Antibody Fv design against Yarrowia YALI0D11125p

Target, YALI0D11125p from Yarrowia: MSFPTTPRINSGLLGDFYGKTVRIIGKVESQDGEIVNLDANGPVKVKSDGSDYVVGHFYEVVGKVEGSDQIVGLTATDFGENINPEQVKKLVGYCQKFPSVFGEA

Starting Fv, with heavy (HC) and light (LC) chains each numbered sequentially: VH: EVKLEESGGGLVQPGRSMKLSCVASGFNLNDLIINWVRQSPEKGLEWIAQIDSFEDELETYYSDSVKGRFTISRDDSKSSVYLQMKNLRSEDMGIYYCTWFTKSSINWGQGTSVTVSS VL: DVVMTQTPLSLPVSLGDQASISCRSSQSPQNNIFPNNVHWYLQKPGQSPKLLIHRTSNRDSGVPDRFSGSGSGTDFTLKISRVEAEDLGVYFCSQAGVDSFTFGGGTKLELK

All structures and binding effects described here are computed predictions, and none is an experimental measurement.

1. HC Phe54Tyr + LC Ile33Tyr + LC Phe34Leu is predicted to bind more tightly than the starting design. LC Tyr33 keeps most of isoleucine's hydrophobic contacts, trades target Phe79 for Leu91, and hydrogen-bonds through its backbone to target Arg8. LC Leu34 exchanges target Gln87 for Phe102. HC Tyr54 leaves target Lys89 and Lys90, while HC Glu55 and Asp56 form salt bridges with target Lys97. No single mutation can be credited, and all three enter the baseline, the best design so far.

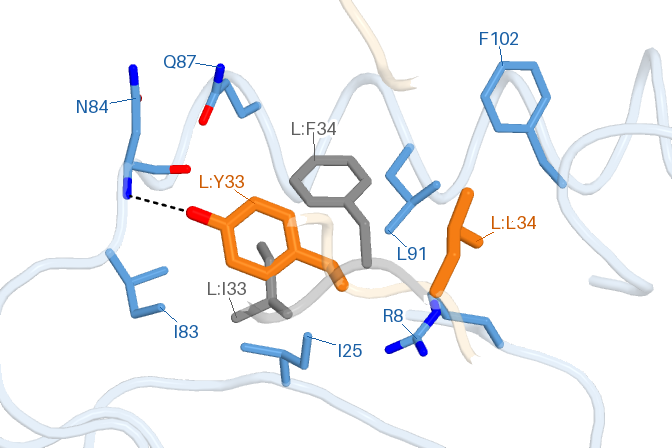
LC Ile33Tyr + LC Phe34Leu, with old side chains gray, new ones orange, and target residues including Arg8, Leu91 and Phe102 blue. Each close-up shows one of several predicted models, with close polar atoms joined by dashes; the description keeps to bonds found in a majority of the models.

2. HC Thr102Pro + HC Ser104Gln + LC Asp99Ser has a strongly negative predicted effect. HC Pro102 preserves the backbone hydrogen bond to target Ser100, and HC Gln104 adds another, but LC Ser99 loses aspartate's bond to target Gln87. The HC Glu55 salt bridge also goes. These losses, or proline's constraint on the loop, may outweigh the gain.

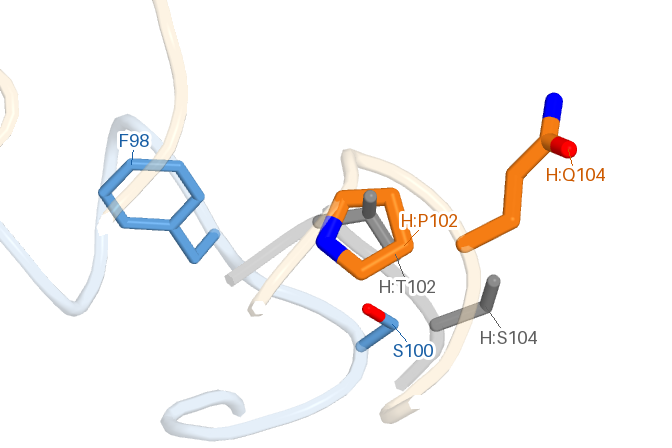
HC Thr102Pro + HC Ser104Gln beside target Phe98 and Ser100.

3. With HC Glu59Arg + HC Phe101Gln + LC Gly97Asn, predicted binding is much weaker. HC Phe101 lies against target Phe98, Val101 and Phe102, a hydrophobic cluster that probably suits glutamine poorly, and the Phe102 contact disappears. The charge reversal at HC 59 moves its salt bridge from target Lys90 to Glu86. LC 97 stays peripheral.

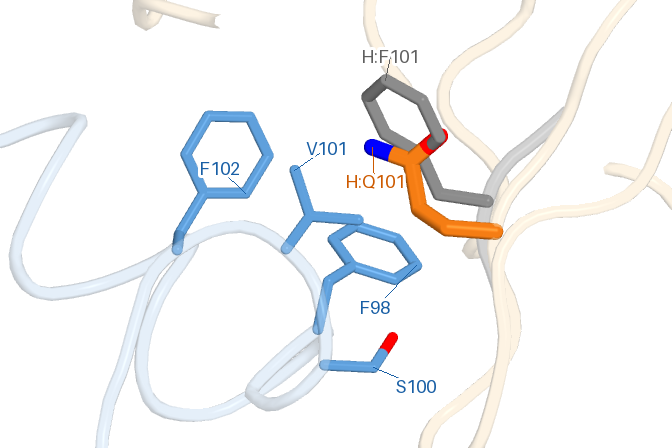
HC Phe101Gln with target Phe98, Val101 and Phe102.

4. HC Ile106Thr + LC Asn32Arg + LC Tyr33Phe + LC Asn37Thr is predicted to diminish binding. The smaller, polar HC Thr106 only grazes target Val101, where isoleucine packs. LC Phe33 keeps its hydrophobic neighbours but loses the backbone bond to target Arg8. LC Arg32 finds no stable partner, and LC Thr37 reaching target Ala105 apparently does not compensate.

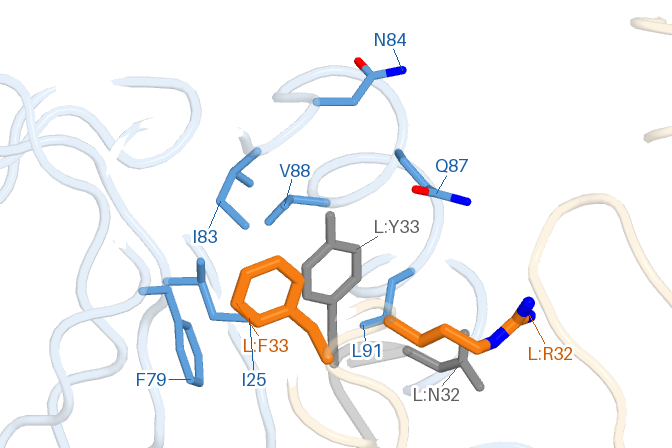
LC Tyr33Phe + LC Asn32Arg near target Ile25, Phe79, Ile83 and Val88.

5. For HC Glu55Arg + HC Glu59Arg + HC Ile106Tyr + LC Asp99Glu, the modelled interaction gets far weaker. The candidate cannot be placed reliably on the target, so its contacts are unknown. In the baseline, the two HC glutamates pair with target Lys97 and Lys90, which makes charge repulsion a plausible cause.

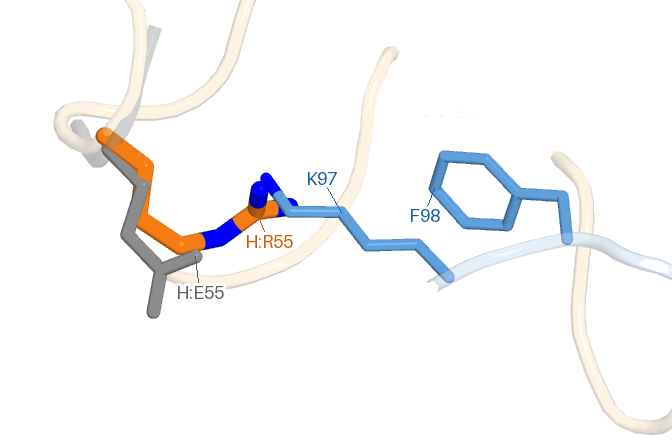
HC Glu55Arg, overlaid on the baseline pose, near target Lys97 and Phe98.

6. HC Asn30Leu + HC Ile33Leu + LC Asn36Thr + LC Asn37Tyr is predicted to boost binding. Where asparagine only brushes target Val101, LC Tyr37 rests against target Phe102 and Gly103, and its loop, CDR-L1, gains contacts with target Phe79 and Asn82. This broader packing may offset the loss of the HC Glu55 and Asp56 salt bridges to target Lys97. HC Leu33 retains target Tyr94 and Phe98, while HC Leu30 and LC Thr36 make little or no contact. All four mutations join the baseline.

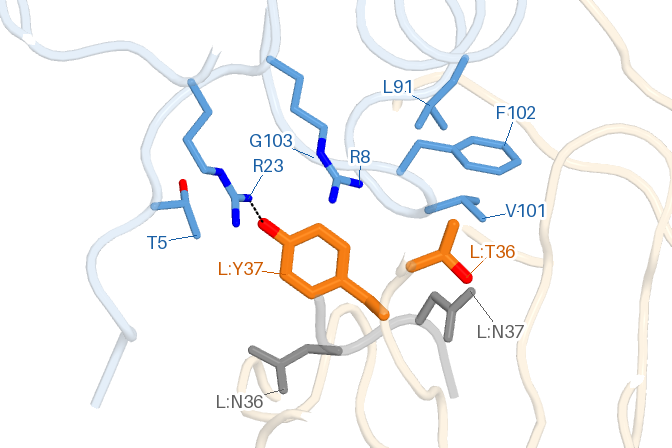
LC Asn37Tyr + LC Asn36Thr with target Arg8, Leu91, Phe102 and Gly103.

7. HC Leu33Ile + LC Leu34Phe + LC Tyr37Asn restores three starting residues, and the predicted effect is negative. LC Leu34 contacts target Ile25, Phe79, Ile83, Gln87, Val88 and Leu91, whereas phenylalanine keeps only Gln87 and Leu91. LC Asn37 loses hold of the target. HC 33 keeps its partners, so the LC changes are the likelier cause.

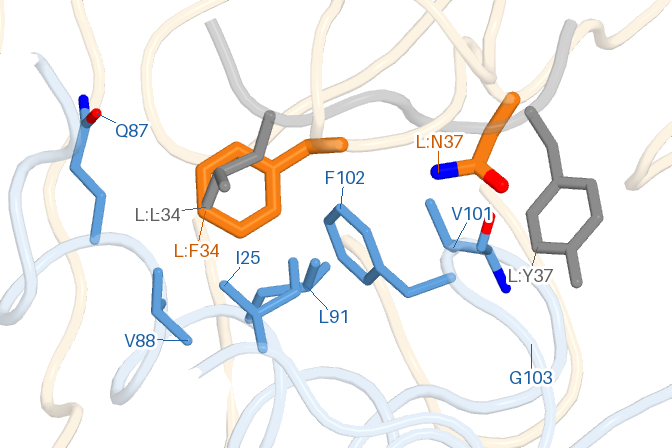
LC Leu34Phe + LC Tyr37Asn near target Gln87, Leu91 and Phe102.

8. With HC Ser53Ile + LC Ala96Pro, predicted binding is stronger. LC Pro96 in CDR-L3 extends alanine's contact with target Phe102 to Val101, and LC Thr36 also settles against target Phe102. The proline ring may fill this nonpolar site better. HC Ile53 keeps its backbone bond to target Lys97, and HC Glu55 gains a salt bridge to target Lys89, so either mutation could contribute. Both are carried into the baseline.

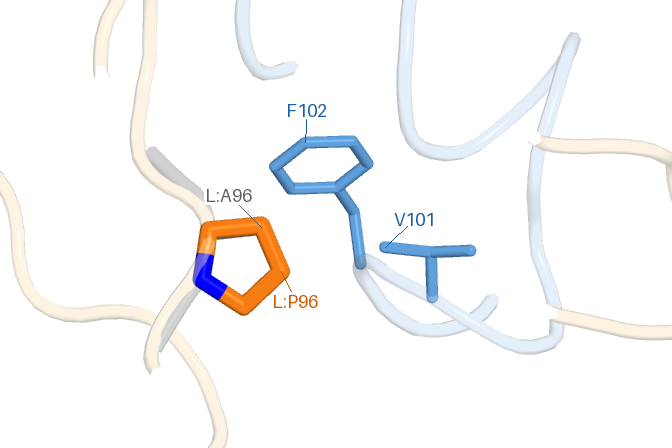
LC Ala96Pro beside target Val101 and Phe102.

9. HC Leu32Ala + HC Asp52Val + HC Lys103Glu is predicted to bind much more weakly. HC Asp52 hydrogen-bonds to target Tyr94 and pairs with target Lys97. Valine can do neither and instead leans on target Phe98. HC Glu103 stays against target Pro99 but loses the backbone bonds to Ser100, while HC 32 remains marginal. The lost polar contacts probably explain the drop.

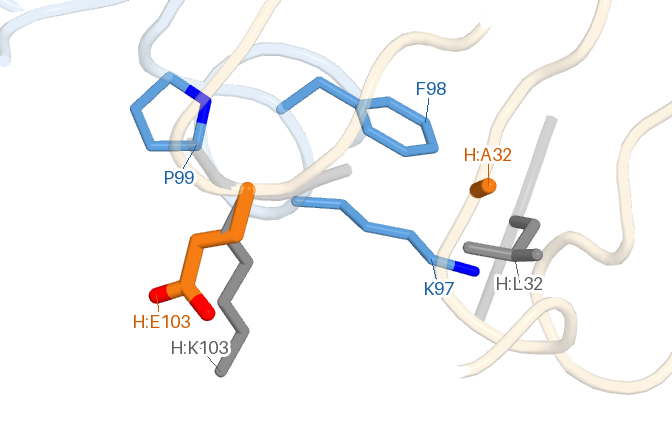
HC Lys103Glu + HC Leu32Ala with target Lys97, Phe98 and Pro99.

10. The predicted effect of HC Leu33Met + LC Tyr37Arg + LC Gly97Pro is strongly negative. LC Arg37 gives up tyrosine's packing against target Phe102 for a salt bridge to Glu104, and LC Leu34 loses target Ile83 and Val88. Contacts at HC 33 and LC 97 are unchanged. The new charge pair seems a poor substitute for packing, though proline may also strain its loop.

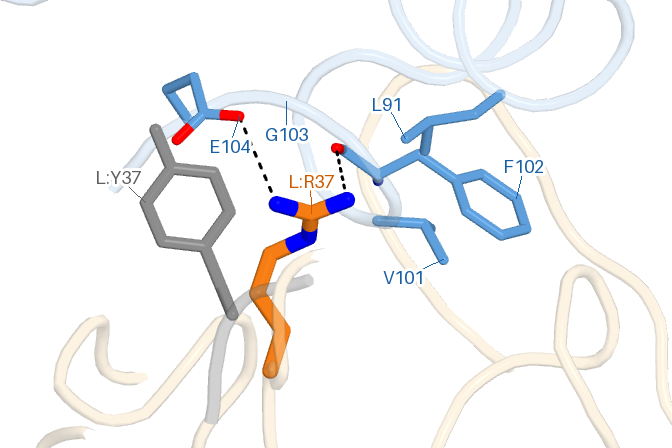
LC Tyr37Arg near target Phe102, Gly103 and Glu104.

11. HC Leu30Gly + HC Asp31Gln + HC Ile106Val + LC Pro35Asp is predicted to diminish binding sharply. LC Asp35 abandons proline's contact with target Phe79, an unlikely partner for a carboxylate, and the shorter HC Val106 scarcely reaches target Val101. HC Gln31 gains a hydrogen bond to target Lys97, and HC 30 stays out of contact. Reduced hydrophobic packing is the likely cost.

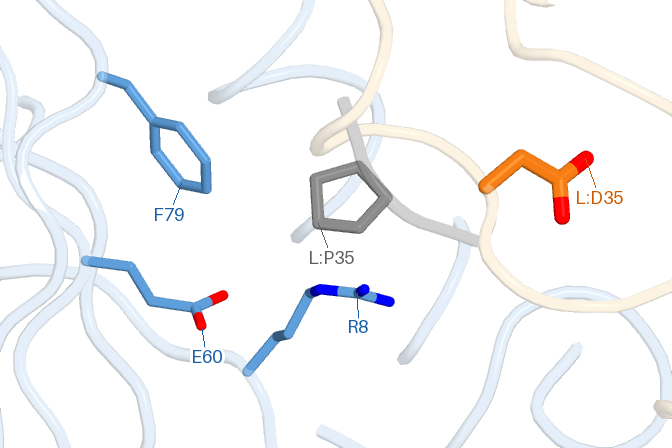
LC Pro35Asp with target Arg8, Glu60 and Phe79.

12. With HC Tyr54Phe + LC Leu34Phe + LC Tyr37Asn, the modelled interaction gets weaker. Here LC Phe34 packs broadly, so the sparse contacts in candidate 7 are not a general property of that residue. HC Phe54 keeps target Lys90 and adds Tyr94. LC Asn37 bonds to the backbone of target Gly103 but leaves Phe102, a loss shared with candidate 7 that may matter in both.

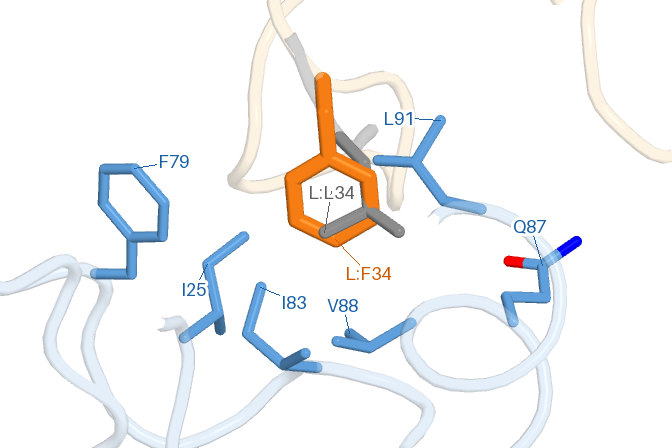
LC Leu34Phe among target Ile25, Phe79, Ile83, Val88 and Leu91.

13. HC Ile106Leu + LC Leu34Ile is predicted to bind more weakly. HC Leu106 still meets target Val101, but LC Ile34 only skims target Ile83, Gln87, Val88 and Leu91, where leucine sits closely. Both swaps preserve size and hydrophobic character, which suggests that side-chain branching matters at one or both sites.

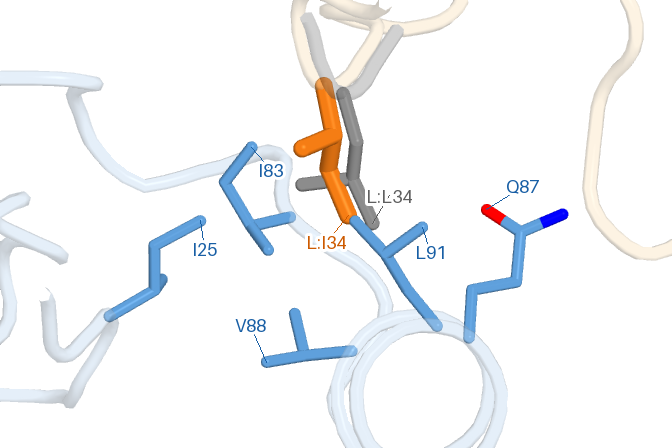
LC Leu34Ile among target Ile83, Gln87, Val88 and Leu91.

14. For HC Leu32Ala + HC Lys103Glu, predicted binding is weaker. HC Glu103 keeps the backbone bonds to target Ser100 but loses lysine's packing against Pro99, and HC 32 still only grazes target Phe98. Candidate 9 differs solely by HC Asp52Val and suffers a larger drop, which supports keeping that aspartate.

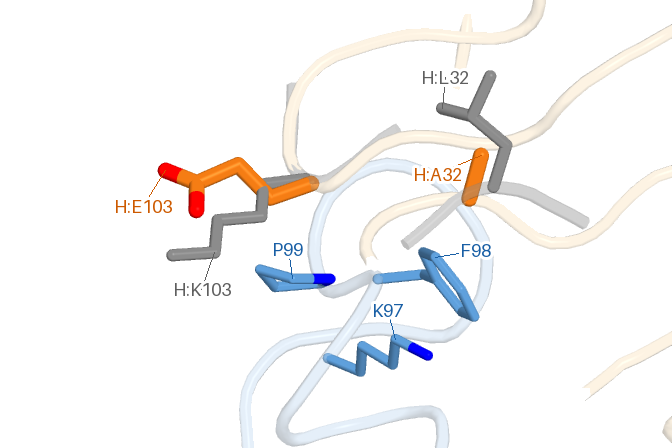
HC Lys103Glu + HC Leu32Ala beside target Lys97, Phe98 and Pro99.

15. HC Leu30Tyr + HC Ile53Gln + HC Phe101Met + HC Ile106Asp has a large negative predicted effect. HC Met101 retains target Val101 but loses Phe98 and Phe102, and the charged HC Asp106 leaves target Val101. Backbone bonds from HC Thr102, Lys103 and Ser105 to target Ser100 also break, suggesting that the hydrophobic residues hold CDR-H3 in place. HC Tyr30 gains, and HC Gln53 keeps, a backbone bond to target Lys97.

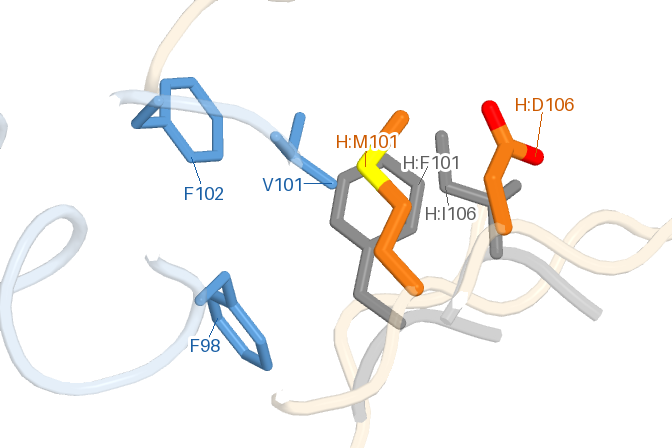
HC Phe101Met + HC Ile106Asp with target Phe98, Val101 and Phe102.

16. With HC Leu33Asp + LC Thr36Leu + LC Tyr37His + LC Arg55Phe, the modelled interaction gets much weaker. LC 36 and 37 both release target Phe102, while LC Phe55 shifts from target Ser100 and Val101 to Phe102 and Gly103. HC Asp33 adds a hydrogen bond to target Tyr94, but burying a charge against that ring and Phe98 may be costly.

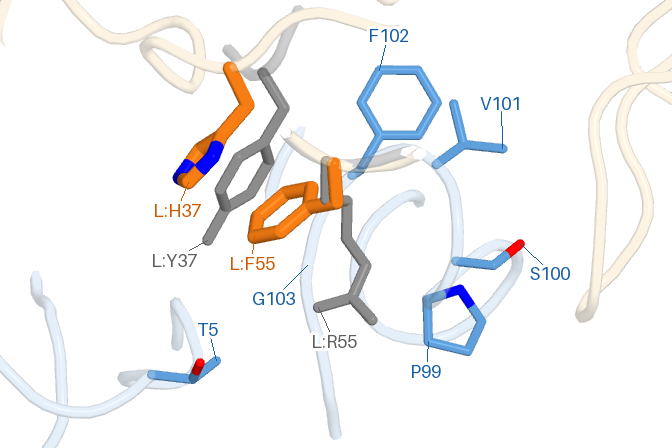
LC Arg55Phe + LC Tyr37His near target Ser100, Val101, Phe102 and Gly103.

17. HC Leu33Pro + HC Ser105Gln + LC Tyr37Ser + LC Ser57Tyr is predicted to bind far more weakly. HC Pro33 still contacts target Tyr94 and Phe98, yet HC Asp52 and Ile53 lose their links to target Lys97, perhaps through a backbone distortion. HC Gln105 drops the bond to target Ser100, and the small LC Ser37 misses target Phe102. LC Tyr57 picks up target Phe3, apparently too little in return.

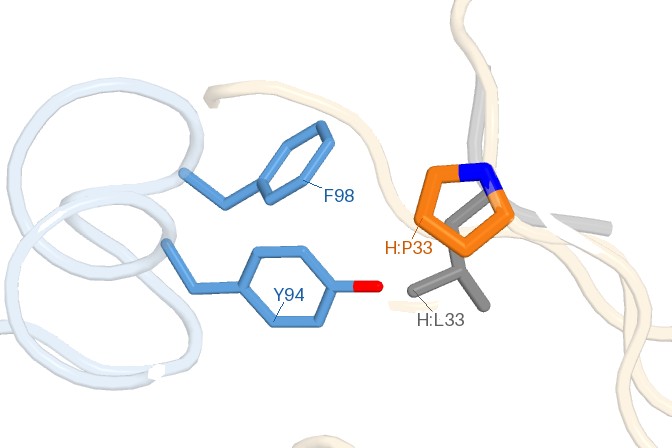
HC Leu33Pro beside target Tyr94 and Phe98.

18. HC Glu59Tyr + LC Pro29Lys + LC Leu34Ile + LC Ser57Asp is predicted to diminish binding. HC Tyr59 replaces the salt bridge to target Lys90 with simple packing, LC Lys29 leaves target Phe79, and LC Asp57 merely brushes target Ser2. Unlike in candidate 13, LC Ile34 packs well, so the losses at HC 59 and LC 29 are the more plausible explanation.

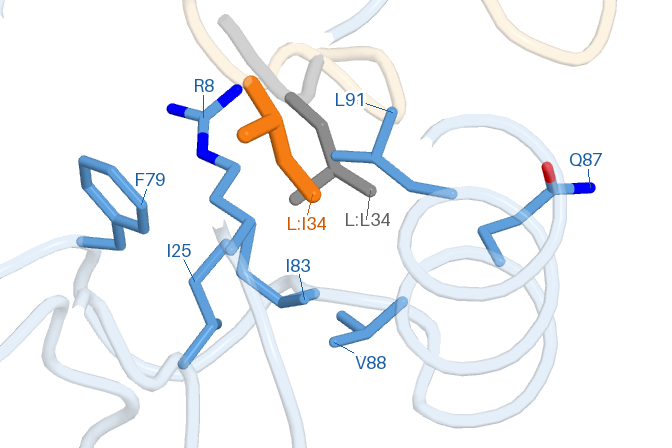
LC Leu34Ile with target Ile25, Phe79, Ile83, Val88 and Leu91.

The best design overall is candidate 8, which is predicted to bind much more tightly than the starting Fv and has a confidently modelled interface. It carries HC Asn30Leu + Ile33Leu + Ser53Ile + Phe54Tyr and LC Ile33Tyr + Phe34Leu + Asn36Thr + Asn37Tyr + Ala96Pro.

Final sequence: VH: EVKLEESGGGLVQPGRSMKLSCVASGFNLLDLLINWVRQSPEKGLEWIAQIDIYEDELETYYSDSVKGRFTISRDDSKSSVYLQMKNLRSEDMGIYYCTWFTKSSINWGQGTSVTVSS VL: DVVMTQTPLSLPVSLGDQASISCRSSQSPQNNYLPTYVHWYLQKPGQSPKLLIHRTSNRDSGVPDRFSGSGSGTDFTLKISRVEAEDLGVYFCSQPGVDSFTFGGGTKLELK

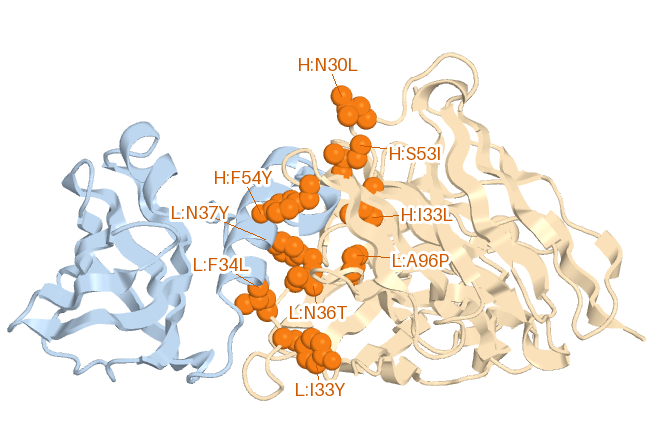
The whole final complex, with the target pale blue, the binder pale orange and side chains that differ from the start as orange spheres.

The predictions favor close nonpolar packing around target Phe98, Val101 and Phe102, supplied by aromatic rings at HC 101 and LC 37, isoleucine at HC 106 and proline at LC 96. HC Leu33 covers target Tyr94 and Phe98, although its replacements keep those contacts too. A second hydrophobic patch, around target Phe79, Ile83, Val88 and Leu91, is best served by leucine at LC 34 and prolines at LC 29 and 35.

The favored polar contacts pair acidic HC Asp52, Glu55 and Glu59 with target Lys97, Lys89 and Lys90 respectively, with LC Asp99 also meeting target Lys90. The CDR-H3 backbone hydrogen-bonds to target Ser100, while HC Lys103 lies against target Pro99.

The predictions argue against removing or reversing those acidic charges, putting small or polar residues at the hydrophobic positions, and trading central packing for a new contact at the edge. Even exchanging leucine and isoleucine can weaken predicted binding. HC Asp52 has the most direct support, and the other preferences are inferred from mutations made in groups.